Target, an SGNH hydrolase-type esterase domain-containing protein from birds (Neognathae): MRMEMKIDAVSCPELATHPHALGLPQQRKKRKVIVVGDSFLRGTEGPICRPDPSHREVSCLPGARIKDIQKNLPTLVRPSDYYPLLVFQVGGDEVATSSPRAMKRDFRALGRLVKGSGAQVVFSSIPPLAGIEEGINRKSQQINSWLRGWCNRQNFGFLDHGMIYRTPGLLATGGASLTQSGRRILGQELAGLIERALN

Starting antibody Fv: VH: EVQLQQSGAELVKPGASVKLSCTASGFNLAFEFIHWVKQRPEQGLEWIGRINVQYGETKYDPKFQGKATITADTSSNTAYLQLSSLTSEDTAVYYCARYRGADYWGQGTTLTVSS VL: DIVLTQSQKFMSTSVGDRVSVTCKASQNIEDKLAWYQQKPGQSPKALIYSATYRASGVPDRFTGSGSGTDFTLTISNVQSEDLAEYFCQQTYDGTGTFGGGTKLEIK

Predicted starting complex, target first:
Amino acid sequence: MRMEMKIDAVSCPELATHPHALGLPQQRKKRKVIVVGDSFLRGTEGPICRPDPSHREVSCLPGARIKDIQKNLPTLVRPSDYYPLLVFQVGGDEVATSSPRAMKRDFRALGRLVKGSGAQVVFSSIPPLAGIEEGINRKSQQINSWLRGWCNRQNFGFLDHGMIYRTPGLLATGGASLTQSGRRILGQELAGLIERALN
Amino acid sequence: EVQLQQSGAELVKPGASVKLSCTASGFNLAFEFIHWVKQRPEQGLEWIGRINVQYGETKYDPKFQGKATITADTSSNTAYLQLSSLTSEDTAVYYCARYRGADYWGQGTTLTVSS
Amino acid sequence: DIVLTQSQKFMSTSVGDRVSVTCKASQNIEDKLAWYQQKPGQSPKALIYSATYRASGVPDRFTGSGSGTDFTLTISNVQSEDLAEYFCQQTYDGTGTFGGGTKLEIK
Repeated sequence: MRMEMKIDAVSCPELATHPHALGLPQQRKKRKVIVVGDSFLRGTEGPICRPDPSHREVSCLPGARIKDIQKNLPTLVRPSDYYPLLVFQVGGDEVATSSPRAMKRDFRALGRLVKGSGAQVVFSSIPPLAGIEEGINRKSQQINSWLRGWCNRQNFGFLDHGMIYRTPGLLATGGASLTQSGRRILGQELAGLIERALN
Repeated sequence: EVQLQQSGAELVKPGASVKLSCTASGFNLAFEFIHWVKQRPEQGLEWIGRINVQYGETKYDPKFQGKATITADTSSNTAYLQLSSLTSEDTAVYYCARYRGADYWGQGTTLTVSS
Repeated sequence: DIVLTQSQKFMSTSVGDRVSVTCKASQNIEDKLAWYQQKPGQSPKALIYSATYRASGVPDRFTGSGSGTDFTLTISNVQSEDLAEYFCQQTYDGTGTFGGGTKLEIK
């Protein structure tokens, strides 16, 4: 289809990047953490950024396809960032409307871009959707299986959400991907991943 | 700063086994891939294998199947290369390397196998 | 098995020159090729990944090109510190086969 959905690159509130209180004492370099994704990231910035708000940010691009994330990536990763950790939570907003072949192609293109960026890269599995046709959730499961294998071949990290989001009460149906409880759980998962990767 | 620090030189007898280590600092191995590379004196680089540390999954060059065993311990942030049934052909420098664009190589460990 | 061939084992050049190191793969490996520099007495250092992308901190006088089976590392405006051996490595199938190396000498 040549008419694509309009992508609003509306950032979620970025608590971690808001104030850079530049102290003047000499500081050891700290790794920058950038969590990038679609609407699944809405509301996750608190747990993610709180431990180090000046070096962590969440870029939430509701409705973004994988290729849209790729286009935005150069503006998110800056040359001055010290050994950035890139965590991707992408594909969830797109899975209902895109073919598995197209999504895999777009993951490969994103992977090619980030492989030499100097960043440590982790991809997350796509959570299921509530109130949706089971065939679409089977599609996300197939993509996740491929994504794990692909990350292994490409030397990318992979966070498998597993069965977490099959727990009742975590998935929303009214235009949001996660409930408030689901957002808290995803934020905690991603914060934990970041701590393991940094320490 | 990001480093891969390898264990010190080893002098071992034929038929023995040795376990070489590679400790990461400045980053955690948990989501990384560590590769091992052999270089005999005045020769090129030979890829031995690698480990996906997150899952403990390994892949080896066929020439090193049965010779090399790659492991990792995330609690010590260390990857290991074990070489068994050593012969003079195993005398070499062994490197560990992280494999992501801004690749970091360890300083190398010299292994000498001498009767 | 994927075999990488660097047909030139030795090359000699002068400061300021442009030199090209070639690498041929025995099969199509897409853009899954990396280049490494090893100076005498040192560990290898990554220069290029995915055929054309410079690793962090690598001067822009180093460029990679090619895809499929034929790959080239080009060093423009050669400097005396570029005295090294250069290796290609395939990264296509989750293994990491190396080419035989090319030693660059600076007059």

The heavy chain met target Tyr83, the stretch from Arg148 to Phe158, and the helix carrying Leu193 and Ala197. The light chain faced target Arg112 and Lys115. Numbering is sequential along each chain. All structures and outcomes here were computed, not measured.

## Round 1

With heavy-chain glycine 26 to tyrosine, heavy-chain glutamine 54 to tryptophan and light-chain tyrosine 53 to tryptophan, expected binding was far weaker than the starting design's.

Heavy-chain Gln54, in CDR-H2, had hydrogen-bonded to the backbone of target Phe158, while the other two positions made little contact. Three bulkier side chains may have crowded the site, but no reliable complex emerged to show this.

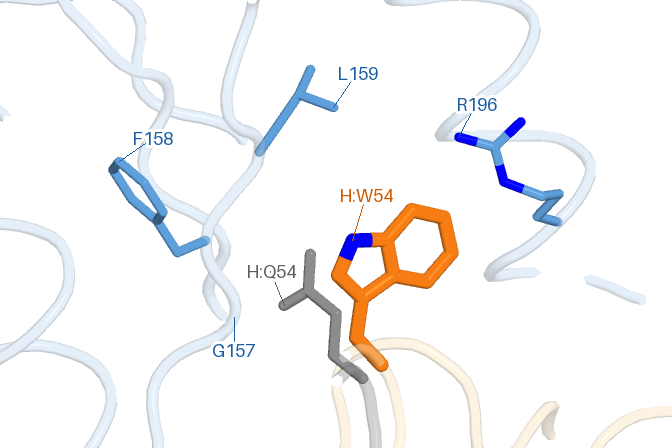
Heavy-chain glutamine 54 to tryptophan near target Gly157, Phe158 and Arg196, with the old side chain gray, the new one orange and target residues blue. In every panel, a dashed line is a polar contact in that particular model; the text follows the consensus of the predictions, so the two can differ.

## Round 2

Heavy-chain phenylalanine 31 to glutamine and glutamate 57 to tyrosine were predicted to be highly detrimental.

In CDR-H1, heavy-chain Phe31 had covered a largely nonpolar patch including target Val122, Leu193 and Ala197. In CDR-H2, Glu57 had formed a salt bridge with target Arg148 and a hydrogen bond with Asn152. The variant could not be placed reliably, though losing either the nonpolar cover or the charge could have been costly.

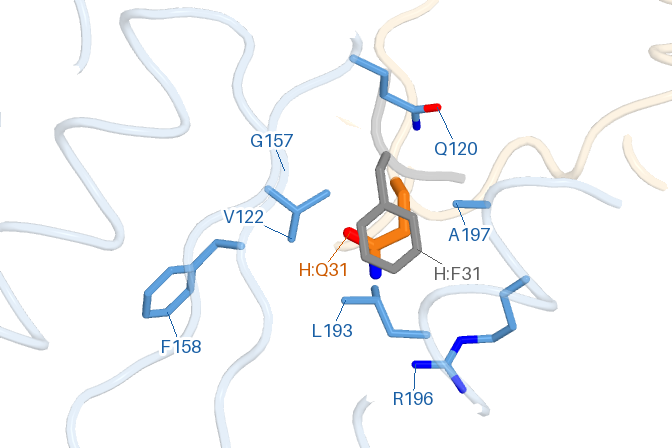
Heavy-chain phenylalanine 31 to glutamine beside target Val122, Leu193 and Ala197.

## Round 3

Introducing heavy-chain glycine 26 to arginine and phenylalanine 33 to leucine lowered predicted binding sharply.

The ring of heavy-chain Phe33, in CDR-H1, had rested against target Asn152, Asn155 and Phe156. Leucine lacks that flat face, and an arginine at 26 could have been repelled by target Arg31. With the binding mode unresolved, both explanations remained conjecture.

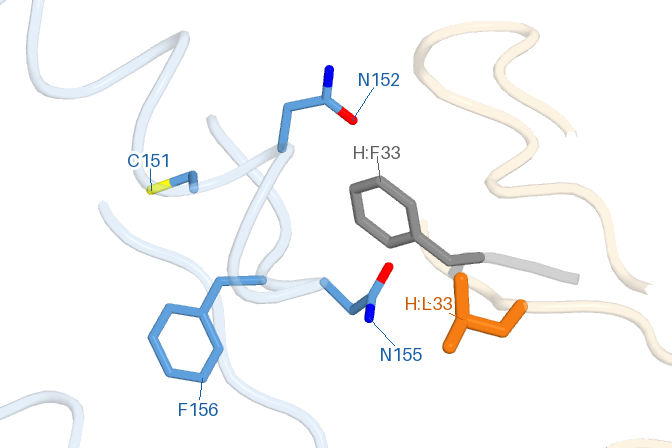
Heavy-chain phenylalanine 33 to leucine beside target Asn152, Asn155 and Phe156.

## Round 4

For the variant with heavy-chain alanine 102 to proline and light-chain lysine 32 to glutamate, expected binding was stronger than the starting design's.

Light-chain Lys32, in CDR-L1, had held a positive charge near target Arg112. Glutamate replaced that likely repulsion with a salt bridge to target Lys115 and a hydrogen bond to Gln154. In CDR-H3, heavy-chain Pro102 nestled against target Tyr83 and Gly118, where alanine had only grazed Gly118. This variant became the current lead.

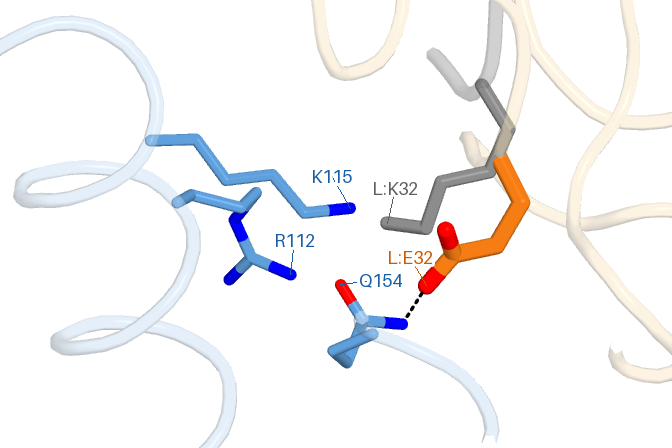
Light-chain lysine 32 to glutamate among target Arg112, Lys115 and Gln154.

## Round 5

Heavy-chain proline 102 to leucine, with light-chain glutamate 32 to aspartate and tyrosine 53 to arginine, was roughly neutral for predicted binding.

Light-chain Asp32 kept the bonds to target Lys115 and Gln154, suggesting that either acid could serve. Heavy-chain Leu102 lost the proline's contacts, and light-chain Arg53, in CDR-L2, only brushed target Arg112, where tyrosine had packed. The current lead was kept.

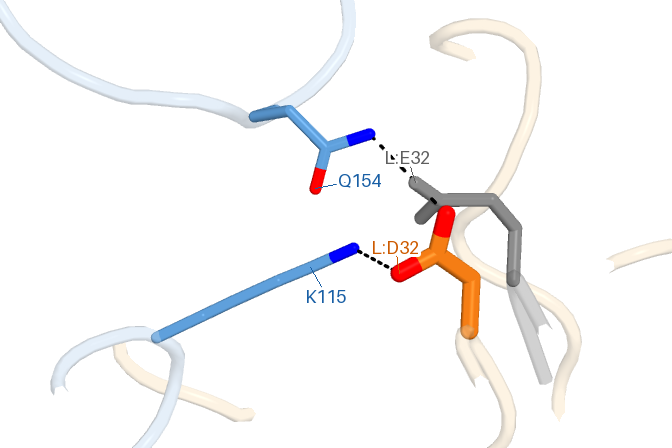
Light-chain glutamate 32 to aspartate beside target Lys115 and Gln154.

## Round 6

Introducing heavy-chain phenylalanine 33 to serine and light-chain serine 50 to arginine greatly reduced modelled binding.

Heavy-chain Ser33 hydrogen-bonded to target Asn155 but gave up the ring's packing against Asn152 and Phe156. Light-chain Arg50, in CDR-L2, lost serine's close fit with target Arg112 and brought positive charge toward a basic helix. Either could explain the drop.

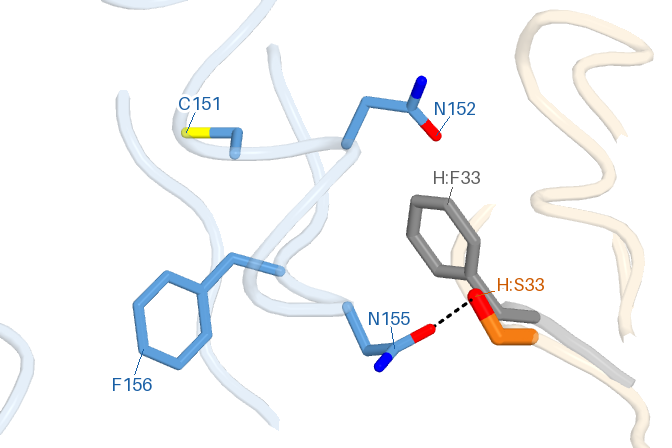
Heavy-chain phenylalanine 33 to serine near target Asn152, Asn155 and Phe156.

## Round 7

With heavy-chain tyrosine 55 to arginine and light-chain glycine 94 to asparagine, expected binding fell far below the current lead's.

Heavy-chain Tyr55, in CDR-H2, had hydrogen-bonded to the backbone of target Phe158. Arginine lost that bond and sat near target Arg148, making repulsion a plausible cause. Light-chain position 94, in CDR-L3, only skimmed the target before and after.

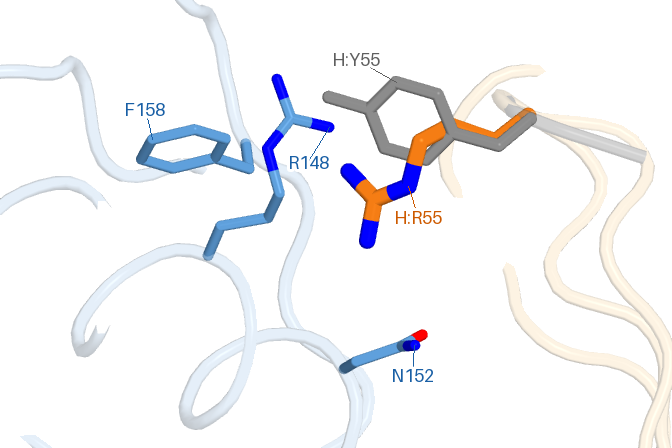
Heavy-chain tyrosine 55 to arginine near target Arg148, Asn152 and Phe158.

## Round 8

Heavy-chain asparagine 28 to phenylalanine and phenylalanine 33 to histidine were, together, detrimental to predicted binding.

Heavy-chain Asn28, in CDR-H1, had hydrogen-bonded to the backbone of target Ala197 and Asn199. Phenylalanine traded those bonds for packing against target Leu198 and Asn199. Heavy-chain His33 gained a hydrogen bond to target Asn152 but lost Phe156. Farther away, the salt bridge from light-chain Glu32 to target Lys115 disappeared.

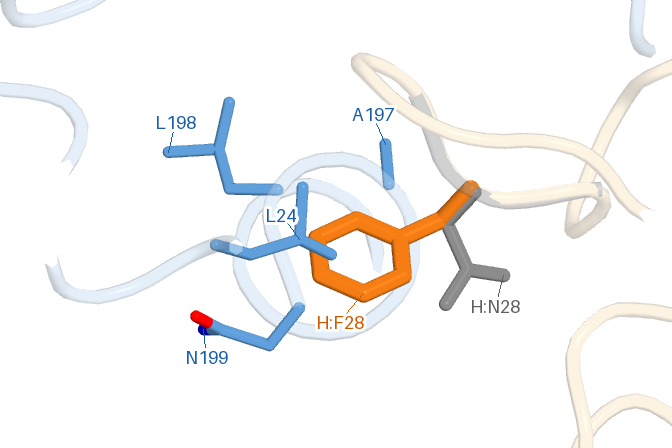
Heavy-chain asparagine 28 to phenylalanine near target Ala197, Leu198 and Asn199, with the old binder laid onto the new pose.

## Round 9

Introducing heavy-chain phenylalanine 33 to serine, arginine 50 to leucine and glycine 101 to histidine lowered predicted binding steeply.

Besides removing the ring at 33, this took away the group with which heavy-chain Arg50, in CDR-H2, had hydrogen-bonded to target Asn152. It also added bulk in CDR-H3 near target Gly118. No dependable arrangement of the complex was found, leaving the cause open.

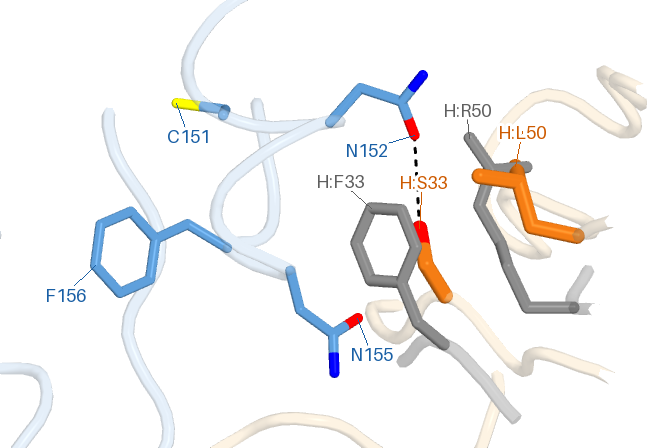
Heavy-chain phenylalanine 33 to serine and arginine 50 to leucine near target Asn152, Asn155 and Phe156.

## Round 10

For heavy-chain phenylalanine 27 to aspartate, tyrosine 55 to glutamine and glycine 101 to glutamine, expected binding was on par with the current lead's.

Heavy-chain Asp27, in CDR-H1, kept contact with target Tyr83, adding a hydrogen bond to it and a salt bridge to target Arg31. Heavy-chain Gln55 lost the bond to target Phe158, and Gln101 remained peripheral. Gains and losses may have cancelled, or that bond may have mattered less in round 7 than arginine's charge. The current lead stood.

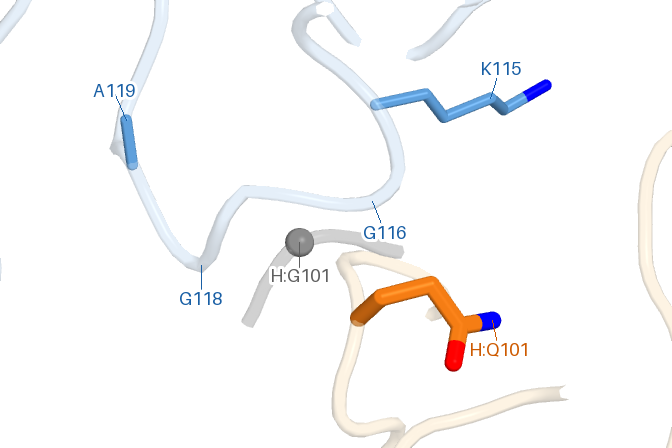
Heavy-chain glycine 101 to glutamine near target Lys115, Gly116 and Gly118.

## Round 11

Heavy-chain phenylalanine 33 to methionine, with light-chain tyrosine 92 to isoleucine, was predicted to be detrimental.

Heavy-chain Met33 still lay against target Asn152 and Asn155, but lost Phe156 without gaining a hydrogen bond. A flexible chain may be a poor stand-in for a ring here. Light-chain position 92, in CDR-L3, kept its faint contact with target Arg153, though an effect there could not be excluded.

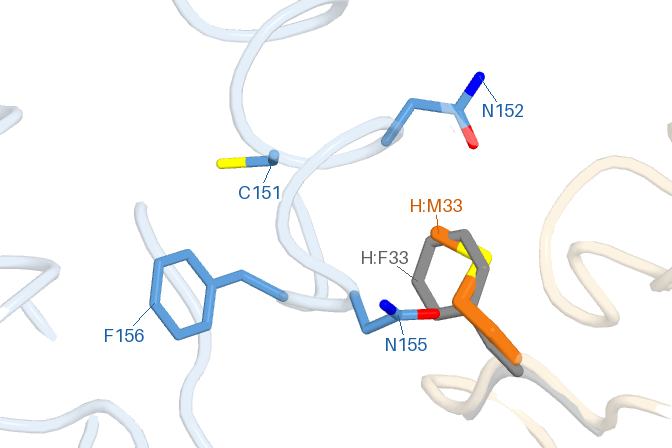
Heavy-chain phenylalanine 33 to methionine beside target Asn152, Asn155 and Phe156.

## Round 12

Introducing heavy-chain proline 102 to alanine and light-chain threonine 52 to lysine left predicted binding essentially intact.

Heavy-chain Ala102 lost the packing on target Tyr83 and Gly118, and light-chain position 52, in CDR-L2, stayed clear of the target. With proline replaced twice at no evident cost, light-chain Glu32 looked the likelier source of round 4's gain. The current lead was unchanged.

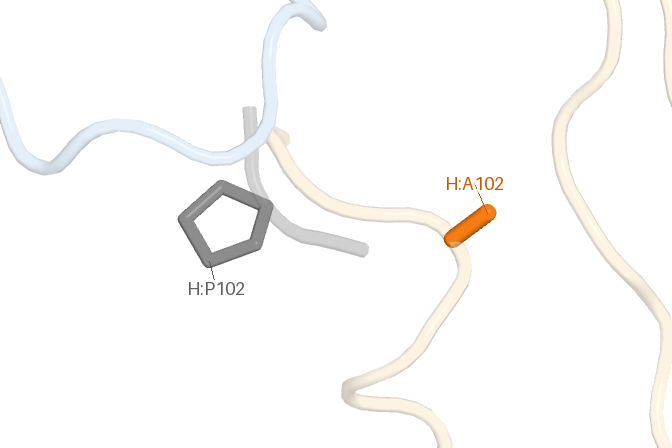
Heavy-chain proline 102 to alanine, with the old binder laid onto the new pose and no target residue close enough to draw.

## Round 13

With heavy-chain phenylalanine 31 to isoleucine, heavy-chain phenylalanine 33 to histidine and light-chain alanine 55 to asparagine, expected binding was stronger than the current lead's.

Heavy-chain Ile31 covered less surface than phenylalanine, touching target Gln120 and Ala197. Heavy-chain His33 kept a ring against target Asn152 and Asn155 while hydrogen-bonding to Asn152, a sensible match for amide side chains. Light-chain Asn55, in CDR-L2, merely grazed target Gly116. Elsewhere, heavy-chain Tyr55 gained packing on target Phe158 and a bond to the backbone of Asp160.

No substitution could be credited alone, but His33's presence here pointed to Phe28 as the likelier liability in round 8. This variant became the current lead.

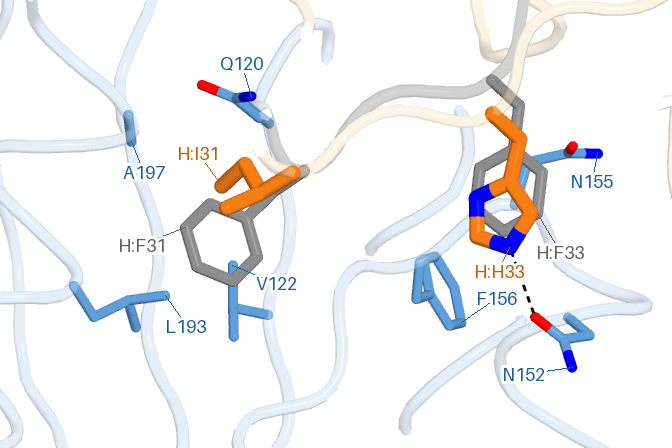
Heavy-chain phenylalanine 31 to isoleucine and phenylalanine 33 to histidine near target Gln120, Asn152, Asn155 and Ala197.

## Round 14

Heavy-chain tyrosine 99 to isoleucine and arginine 100 to glutamine, with light-chain asparagine 55 to alanine, were beneficial for predicted binding.

In CDR-H3, heavy-chain Arg100 had hydrogen-bonded to the backbone of target Ala119. Glutamine instead settled against target Gln154 and Asn155, and shedding a positive charge near this basic surface may have helped. Heavy-chain position 99 stayed marginal, and light-chain position 55, alanine once more, made no lasting contact. Heavy-chain framework Val2 regained contact with target Tyr82 and Tyr83. All three substitutions were carried into the current lead.

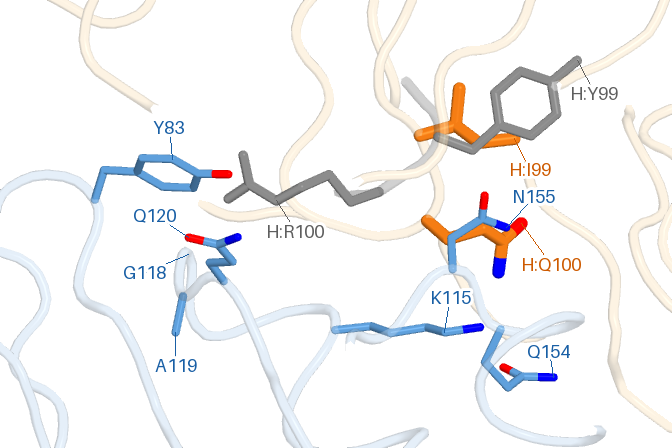
Heavy-chain arginine 100 to glutamine and tyrosine 99 to isoleucine near target Ala119, Gln154 and Asn155.

## Round 15

Introducing heavy-chain glycine 26 to serine, heavy-chain phenylalanine 27 to tryptophan and light-chain tyrosine 92 to lysine lowered predicted binding.

Heavy-chain Phe27 had leaned on target Tyr83, but neither Trp27 nor Ser26 held any contact. Heavy-chain Val2 lost target Tyr82, and Asn28 lost its backbone bond to target Ala197, suggesting that the start of CDR-H1 had shifted. Light-chain Lys92 only brushed target Arg153.

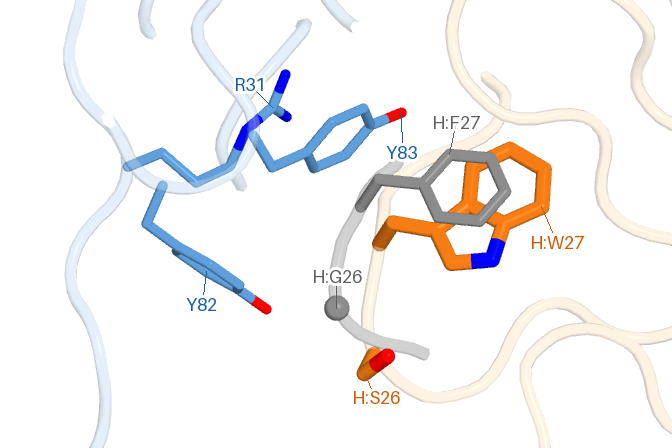
Heavy-chain phenylalanine 27 to tryptophan and glycine 26 to serine near target Arg31, Tyr82 and Tyr83.

## Round 16

For heavy-chain histidine 33 to tyrosine, with light-chain tyrosine 49 to glycine and arginine 54 to threonine, expected binding was far weaker than the current lead's.

Heavy-chain Tyr33 exchanged histidine's bonds to target Asn152 for bonds to the backbone of Cys151 and Phe156, and remained well packed. Light-chain Gly49 lost the framework tyrosine's packing on target Lys115, while Thr54 lost a slight touch on target Gly116. Removing the Tyr49 ring was a plausible cause, though it was not tested alone.

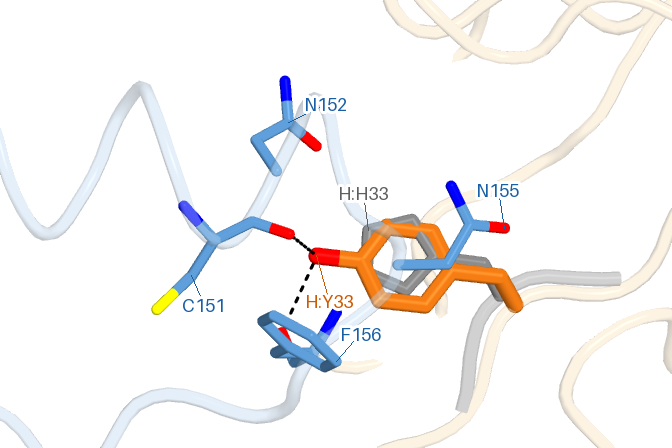
Heavy-chain histidine 33 to tyrosine beside target Cys151, Asn152, Asn155 and Phe156.

## The final design

The best design came from round 14: VH: EVQLQQSGAELVKPGASVKLSCTASGFNLAIEHIHWVKQRPEQGLEWIGRINVQYGETKYDPKFQGKATITADTSSNTAYLQLSSLTSEDTAVYYCARIQGPDYWGQGTTLTVSS VL: DIVLTQSQKFMSTSVGDRVSVTCKASQNIEDELAWYQQKPGQSPKALIYSATYRASGVPDRFTGSGSGTDFTLTISNVQSEDLAEYFCQQTYDGTGTFGGGTKLEIK

It differed from the start by heavy-chain Ile31, His33, Ile99, Gln100 and Pro102, and light-chain Glu32. Its predicted binding was far stronger, and its interface was modelled with confidence.

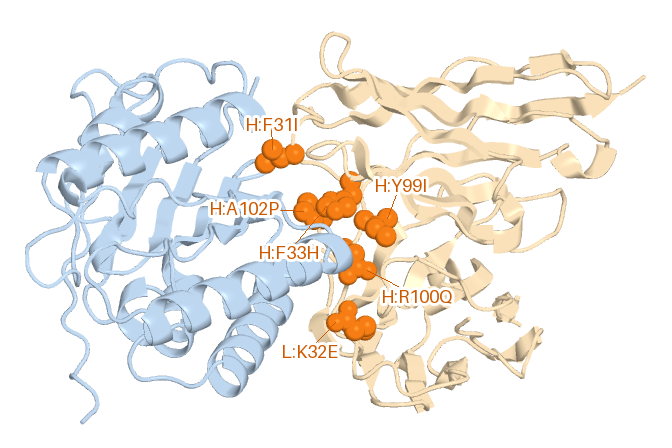
The final complex, with the target pale blue, the binder pale orange and side chains that differ from the start as orange spheres.

## What the target wants

Because substitutions came in groups, these preferences are inferences. Around target Asn152 and Asn155, the predictions favor histidine or phenylalanine at heavy-chain 33, supported by hydrogen bonds from heavy-chain His35, Asn52 and Glu57, with uncharged Gln100 alongside. Toward target Leu193, Ala197 and Asn199, they favor a nonpolar residue at heavy-chain 31 and the backbone-binding Asn28. Target Tyr83 was held by heavy-chain Phe27, Glu32 and Arg98, with aspartate apparently tolerated at 27.

Facing target Arg112 and Lys115, the predictions favor acids at light-chain 31 and 32 and retaining light-chain Tyr49. In the final model, light-chain Asp31 paired with target Arg112, while light-chain Glu32 kept only its hydrogen bond to target Gln154.

They disfavor positive charge at light-chain 32 and 50 or heavy-chain 55, side chains without a ring at heavy-chain 33, and added bulk at heavy-chain 26 to 28.